Scientist: The target is a cytochrome c domain-containing protein from Methylophilaceae.

Target sequence: MNGAPKFQNNRDWASIIKEGKIHVIAEAYNGVRKMPAKGGKPDLTLEDFSGALIYMVNASGGNWSTPTEQEYIKIKNKLSKLSSKK

Starting minibinder: SFNMSMAEFAEIFKYMDESYEEYSKRLPEVTEEQYEVMKSFYEENKDLILEAARKNGITKKELVDALFAAIFWLMYGRDNQ

Here is the predicted structure of the unmutated complex.
Amino acid sequence: MNGAPKFQNNRDWASIIKEGKIHVIAEAYNGVRKMPAKGGKPDLTLEDFSGALIYMVNASGGNWSTPTEQEYIKIKNKLSKLSSKK
Amino acid sequence: SFNMSMAEFAEIFKYMDESYEEYSKRLPEVTEEQYEVMKSFYEENKDLILEAARKNGITKKELVDALFAAIFWLMYGRDNQ
Repeated sequence: MNGAPKFQNNRDWASIIKEGKIHVIAEAYNGVRKMPAKGGKPDLTLEDFSGALIYMVNASGGNWSTPTEQEYIKIKNKLSKLSSKK
Repeated sequence: SFNMSMAEFAEIFKYMDESYEEYSKRLPEVTEEQYEVMKSFYEENKDLILEAARKNGITKKELVDALFAAIFWLMYGRDNQ
């Protein structure tokens, strides 16, 4: 019965929303850049990815604004720490 | 482009309609349980994914590939560090 989370259910989206915009975007994009797309670099920029993810979050019960310039700085800082591994 | 074609739609179906046996030949590190989570996410959200791609000026393939990588990391990758 403890199967994978279902994103159709607002409860699963609510868990992502509860983690917070900056943290989730950084972690999610870290996943994007760790898995090779072709040649080892993602074609999708952080900004384009963030826009699409936020659109989906807001359609699923969230209320995330487009990241400000300062929020992108925070996201990029988190991504830098994740690249240094630990 | 920004328009979904029948060819693009068929690619999504092919990508998501594969059995775990066929999928695992390309990415053997993904377990069957993990594969089912990612497939369920796509099937439950495919219309939203396509709409999000259109609204943000990116191809559906780019977004689907990115979302799979992101979901795998969020659910499995960061916990194995």

All structures and binding outcomes here are predicted rather than measured.

How does the binder fare with F41S/E51R/A70K?

Colleague: It is expected to be a much weaker binder, with no reliable placement. Originally, binder Phe41 touches target Phe7 and Trp13, Glu51 hydrogen-bonds to target Tyr55, and Ala70 meets target Ala28 and Phe49. Losing the ring or putting lysine against that nonpolar patch could be costly.

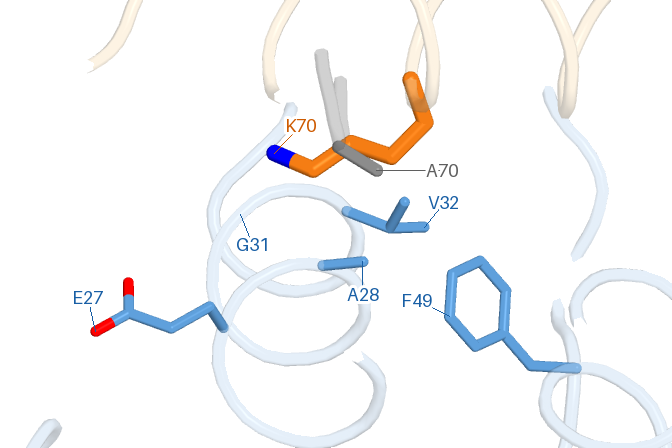
A70K near target Ala28, Val32 and Phe49, with the old side chain gray, the new one orange and target residues blue. Dashes in these pictures mark polar contacts in a single prediction; the description keeps to bonds found in a majority of the models.

Scientist: What about E51L/K55L/A69I on the starting design?

Colleague: A large predicted loss, again without a dependable arrangement. The mutations replace both polar side chains lying against target Tyr55 and enlarge binder Ala69 beside target Met35. A missing hydrogen bond or crowding may be responsible.

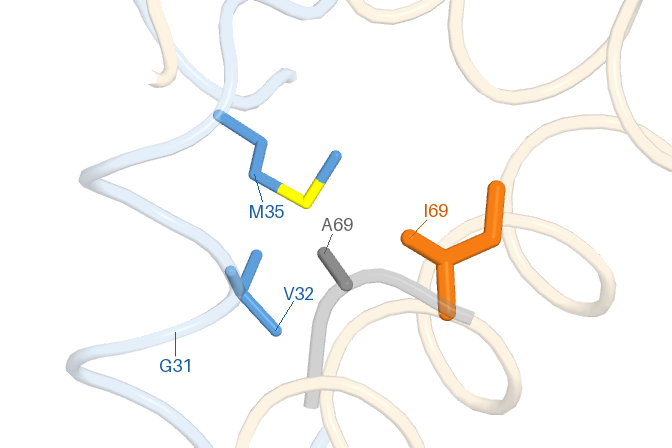
A69I, overlaid on the earlier pose, near target Gly31, Val32 and Met35.

Scientist: And K55L/I58S/W73E?

Colleague: That is expected to hurt. The binder moves, and its Leu55 still reaches target Tyr55, but Ser58 loses target Leu44 and Asp48. Binder Glu73 gives up the tryptophan's packing and hydrogen bonding at target Glu27, whose negative charge may repel it.

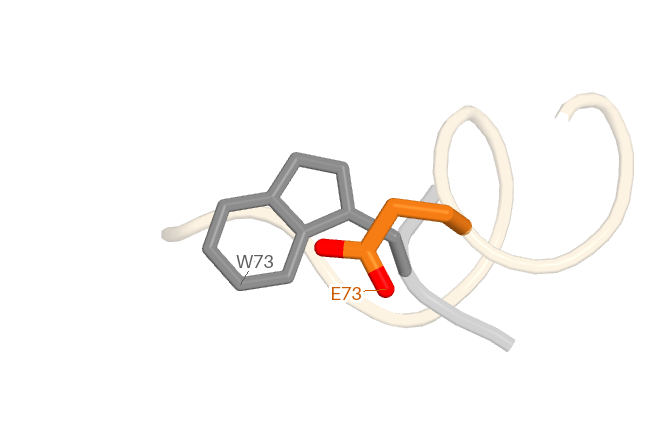
W73E, with the old binder overlaid on the new pose and no target residue close enough to draw.

Scientist: How does A52L/N56L/A66F compare?

Colleague: The calculation disfavors it. Binder position 52 loses target Tyr55, position 56 trades target Gly51 for Asp48, and position 66 leaves target Val32 and Phe49 for Met35. Enlarging closely packed alanines may force the repositioning that accompanies this.

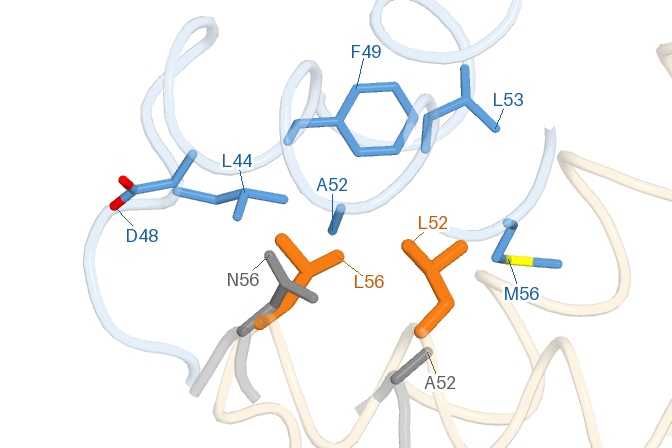
N56L and A52L near target Asp48, Ala52 and Met56, with the old binder overlaid on the new pose.

Scientist: What happens with L63A/M75L/R78H?

Colleague: Predicted binding falls sharply. In an altered pose, binder Ala63 loses target Ala52, and position 75 moves from target Pro5 to Asp12. Binder Arg78's salt bridge with target Glu19 dwindles to a glancing touch, plausibly because histidine is shorter and mostly neutral.

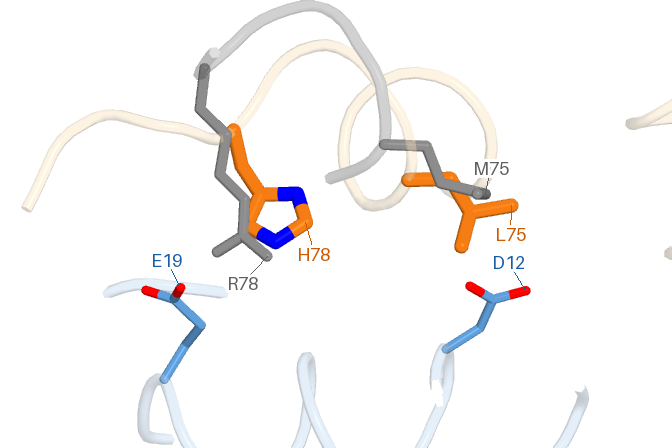
R78H and M75L near target Glu19 and Asp12, with the old binder overlaid on the new pose.

Scientist: And the candidate with L48K/M75K?

Colleague: It is strongly disfavored, and its placement is uncertain. In the incumbent, still the starting design, Leu48 rests against target Tyr55, Met56 and Ala59, and Met75 against target Pro5. These largely nonpolar surfaces probably offer little compensation for burying charge.

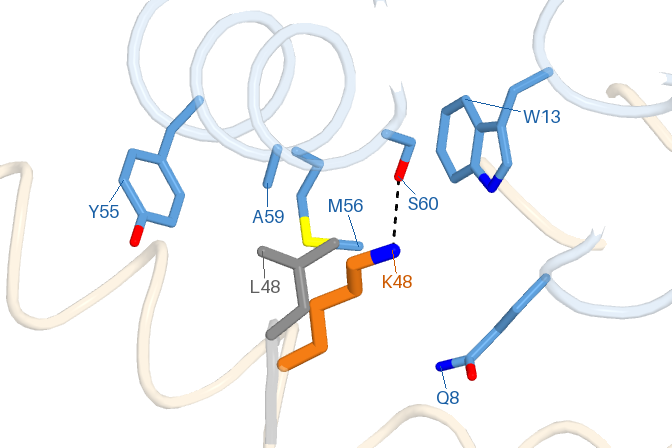
L48K near target Trp13, Tyr55, Met56 and Ala59.

Scientist: What does L63A/F72Y do?

Colleague: It gives a predicted loss. Binder position 63 leaves target Ala52 and only grazes target Met56 as the binder resettles. Neither ring at binder position 72 makes lasting contact, so lost leucine packing is a plausible cause.

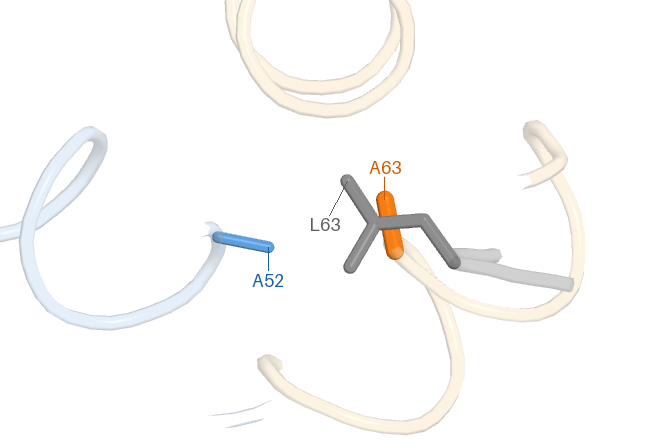
L63A beside target Ala52.

Scientist: How about E51L/E62F/F72M?

Colleague: Expect a much weaker binder. Its Phe62 exchanges a possible repulsion from target Asp43 for contact with target Pro42, while Met72 stays unengaged. But binder Leu51 cannot hydrogen-bond to target Tyr55, and in the changed pose Trp73 loses its hydrogen bonding to target Glu27. Those losses may outweigh any relief.

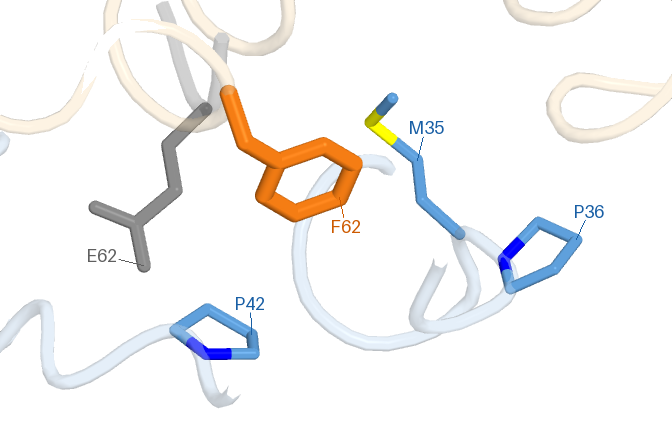
E62F near target Met35, Pro36 and Pro42, with the old binder overlaid on the new pose.

Scientist: And F72R/L74A?

Colleague: This pair is expected to hurt. Binder Leu74 lies against target Glu27 and Ala28, whereas alanine merely brushes target Ile16 after the binder moves. Position 72 remains out of contact, so the missing nonpolar bulk may matter more.

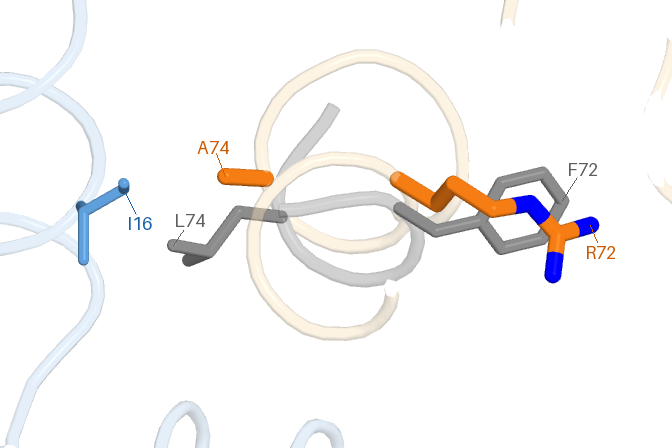
L74A and F72R with target Ile16, the old binder overlaid on the new pose.

Scientist: What comes of L67G/A70L?

Colleague: A predicted loss, with the binder sitting differently. Its Leu70 keeps target Ala28 and Phe49 and adds Val32, but its Gly67 loses target Met56. Glycine may also loosen the binder's fourth helix.

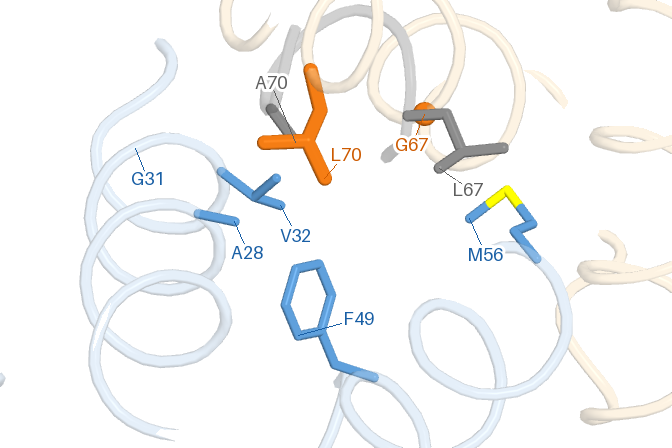
A70L and L67G near target Ala28, Val32, Phe49 and Met56.

Scientist: What about N45H/I49W/E62N?

Colleague: The calculation strongly disfavors it and finds no convincing fit. Binder Asn62 removes a negative charge near target Asp43, and the original Asn45 only skims target Phe7 and Trp13. Tryptophan may be too large where binder Ile49 meets target Met56, though its effect isn't isolated.

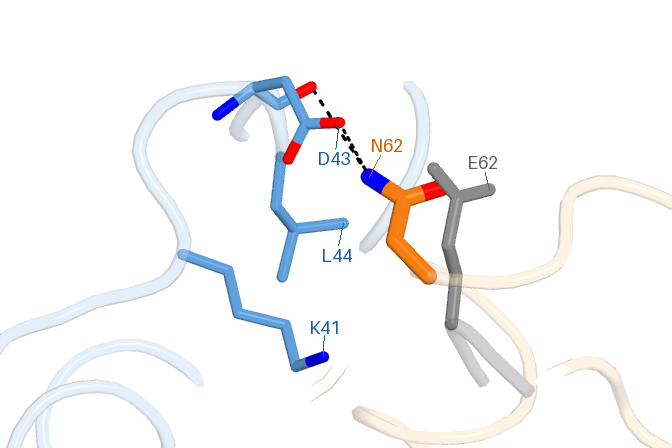
E62N near target Lys41, Asp43 and Leu44.

Scientist: And N56Y/R78N?

Colleague: It is expected to be a weaker binder. Its Tyr56 retains target Gly51 and Ala52, but Asn78 loses the salt bridge to target Glu19. As with histidine there, this suggests that arginine's reach and charge are useful.

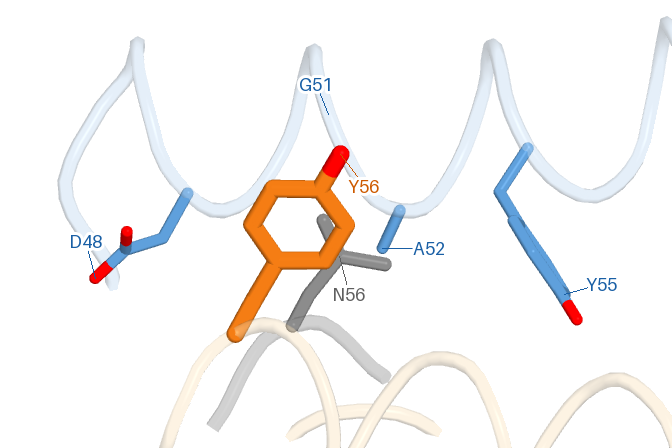
N56Y near target Asp48, Gly51, Ala52 and Tyr55.

Scientist: How does V37I/L63D/G77A fare?

Colleague: A large predicted gain makes it the incumbent. Binder position 63 leaves target Ala52, and the new aspartate touches target Leu44 and hydrogen-bonds to its backbone. A carboxylate can accept a loop's backbone NH, as the earlier alanine could not. Binder Ile37 loses valine's contact with target Ala4, while Ala77 stays off the target but may steady its own helix.

The binder also reseats: its Met6 reaches target Gly31 and Val32, and its Asn56 bonds to target Gly51's backbone, though its Phe41 leaves target Phe7 and Trp13. No mutation can be credited alone.

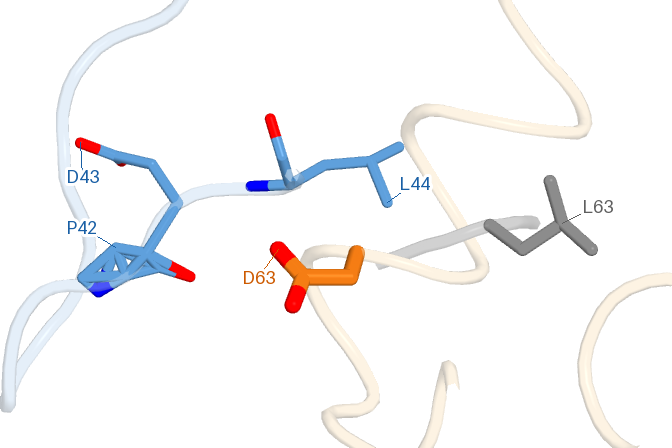
L63D near target Pro42, Asp43 and Leu44, with the old binder overlaid on the new pose.

Scientist: Carrying those forward, what does L48I/E51I/I71Q do?

Colleague: Predicted binding is about unchanged, so the incumbent stays. Binder position 48 swaps target Trp13, Tyr55 and Met56 for Phe7 and Ala59. Ile51 still touches target Tyr55, and Gln71 keeps target Met56 while trading Trp13 for Phe7. The exchanges may roughly cancel.

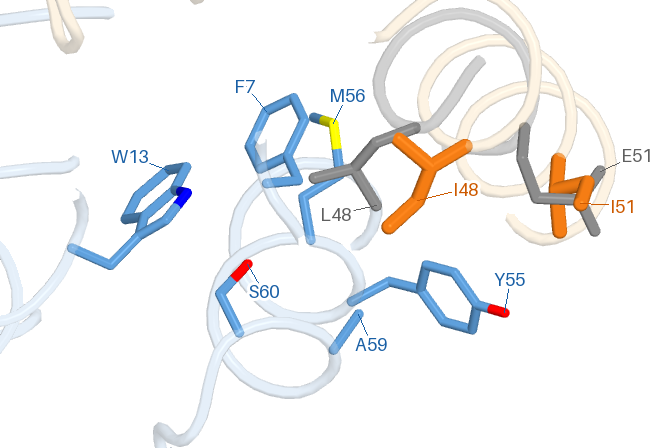
L48I and E51I near target Phe7, Trp13, Tyr55 and Ala59.

Scientist: And Y23L/E51Q?

Colleague: This candidate is expected to be a stronger binder and becomes the incumbent. After the reseating, binder Glu51 only leans on target Tyr55; glutamine, both a donor and an acceptor, restores a hydrogen bond. Binder Ile37 and Ser40 also engage target Phe7, the serine bonding to its backbone. Position 23, in the binder's second helix, makes no lasting contact either way but could contribute indirectly.

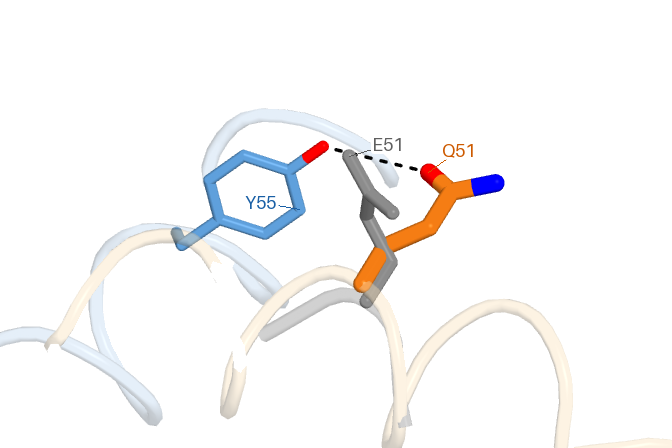
E51Q beside target Tyr55.

Scientist: On that incumbent, what about A52Y/A70L/W73A?

Colleague: It is disfavored. Binder Tyr52 trades target Met56 for Gly51, and Leu70 adds target Gly31, Val32 and Met35, but Ala73 loses target Glu27 and Ala28. The binder's first helix also gives up contacts with target Val32 and Met35, so the added bulk may simply displace existing packing.

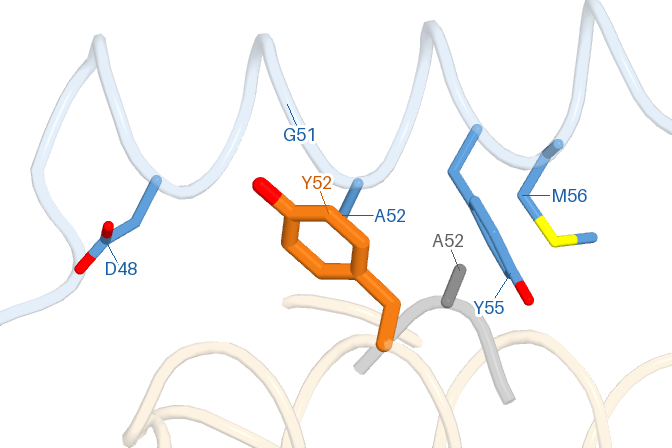
A52Y near target Gly51, Ala52, Tyr55 and Met56.

Scientist: How does F41Y/K60L compare?

Colleague: The calculation rates it about level, and it isn't kept. Binder Tyr41 loses target Phe7, while Leu60 forfeits lysine's salt bridge to target Asp43 and hydrogen bond to target Lys41's backbone. The contacts don't explain why this is tolerated.

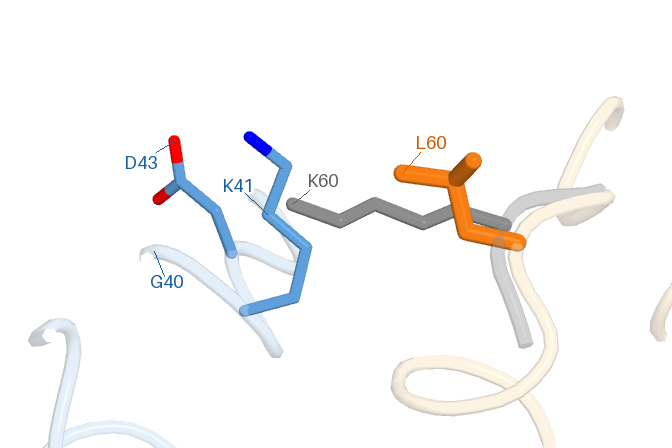
K60L near target Gly40, Lys41 and Asp43.

Scientist: What happens with N56S/L67Y/W73R?

Colleague: Together they are expected to hurt. Binder Ser56 bonds to the backbone of target Ala52 instead of Gly51, and Tyr67 keeps leucine's packing while adding backbone bonds to target Ala52 and Leu53. However, binder Arg73 leaves target Glu27 and Ala28 and scarcely reaches Gly31. Tryptophan's broad ring may be worth more than the added bonds.

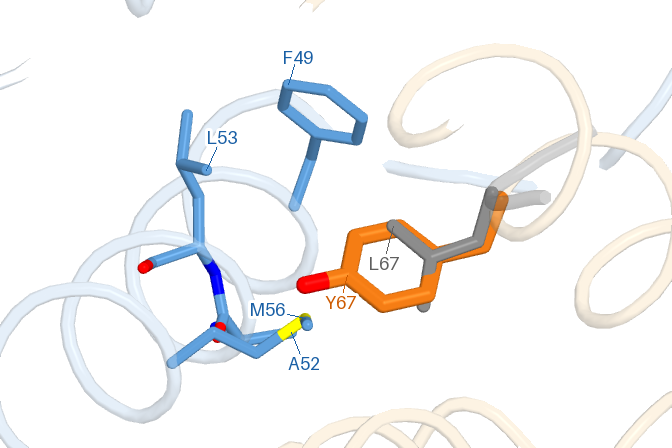
L67Y near target Phe49, Ala52, Leu53 and Met56.

Scientist: And A10V/E43K/A69N?

Colleague: A large predicted loss. Binder Val10 keeps target Met35, Asn69 meets it more fully than alanine does, and position 43 stays unengaged. Yet the binder moves, taking its Met6 off target Gly31 and Val32 and its Ala7 off target Met35. Crowding around that methionine is a possible cause.

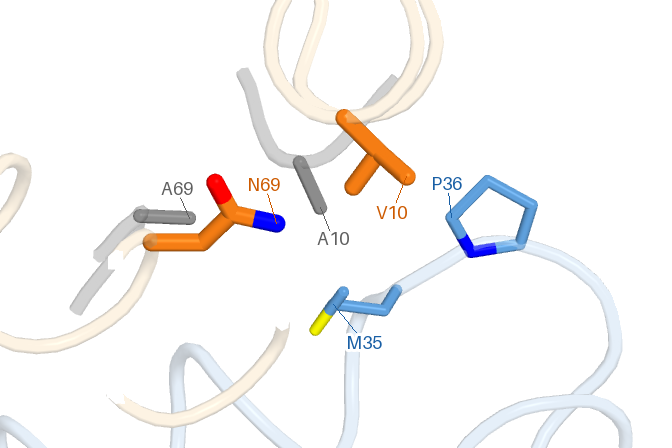
A10V and A69N near target Met35 and Pro36, with the old binder overlaid on the new pose.

Scientist: Which design comes out best overall?

Colleague: The one carrying Y23L/V37I/E51Q/L63D/G77A. It is expected to be a much stronger binder than the start, with a confidently predicted interface.

Final sequence: SFNMSMAEFAEIFKYMDESYEELSKRLPEVTEEQYEIMKSFYEENKDLILQAARKNGITKKEDVDALFAAIFWLMYARDNQ

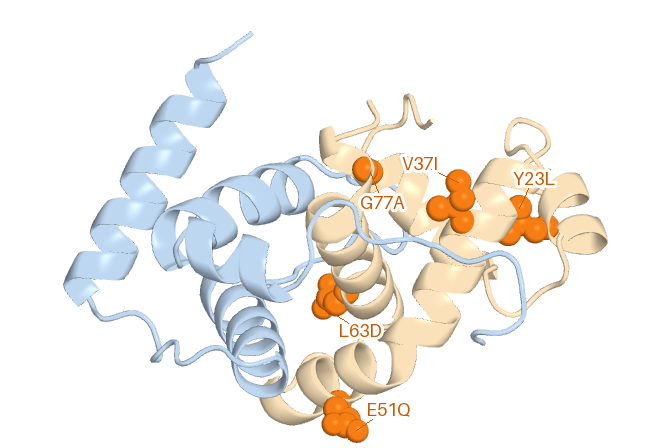
The final complex, with the target pale blue, the binder pale orange and the mutated side chains as orange spheres.

Scientist: What does this target want from a binder?

Colleague: The predictions favor a nonpolar core from the binder's third and fourth helices, with Leu48, Ile49, Leu67, Ile71 and Leu74 covering the surface around target Trp13, Ala28, Phe49 and Met56. Binder Trp73 lays a broad ring against target Glu27, and Met6 covers target Gly31 and Val32.

Around that core, they favor well-placed polar groups: binder Asp63 at target Leu44's backbone, Gln51 at target Tyr55, Asn56 at target Gly51's backbone, and Arg78 opposite target Glu19.

They disfavor candidates that enlarge binder alanines 10, 52, 66, 69 or 70, put lysine against nonpolar patches, or replace binder Trp73 or Arg78. Because the mutations come in groups, each single-position preference remains an inference.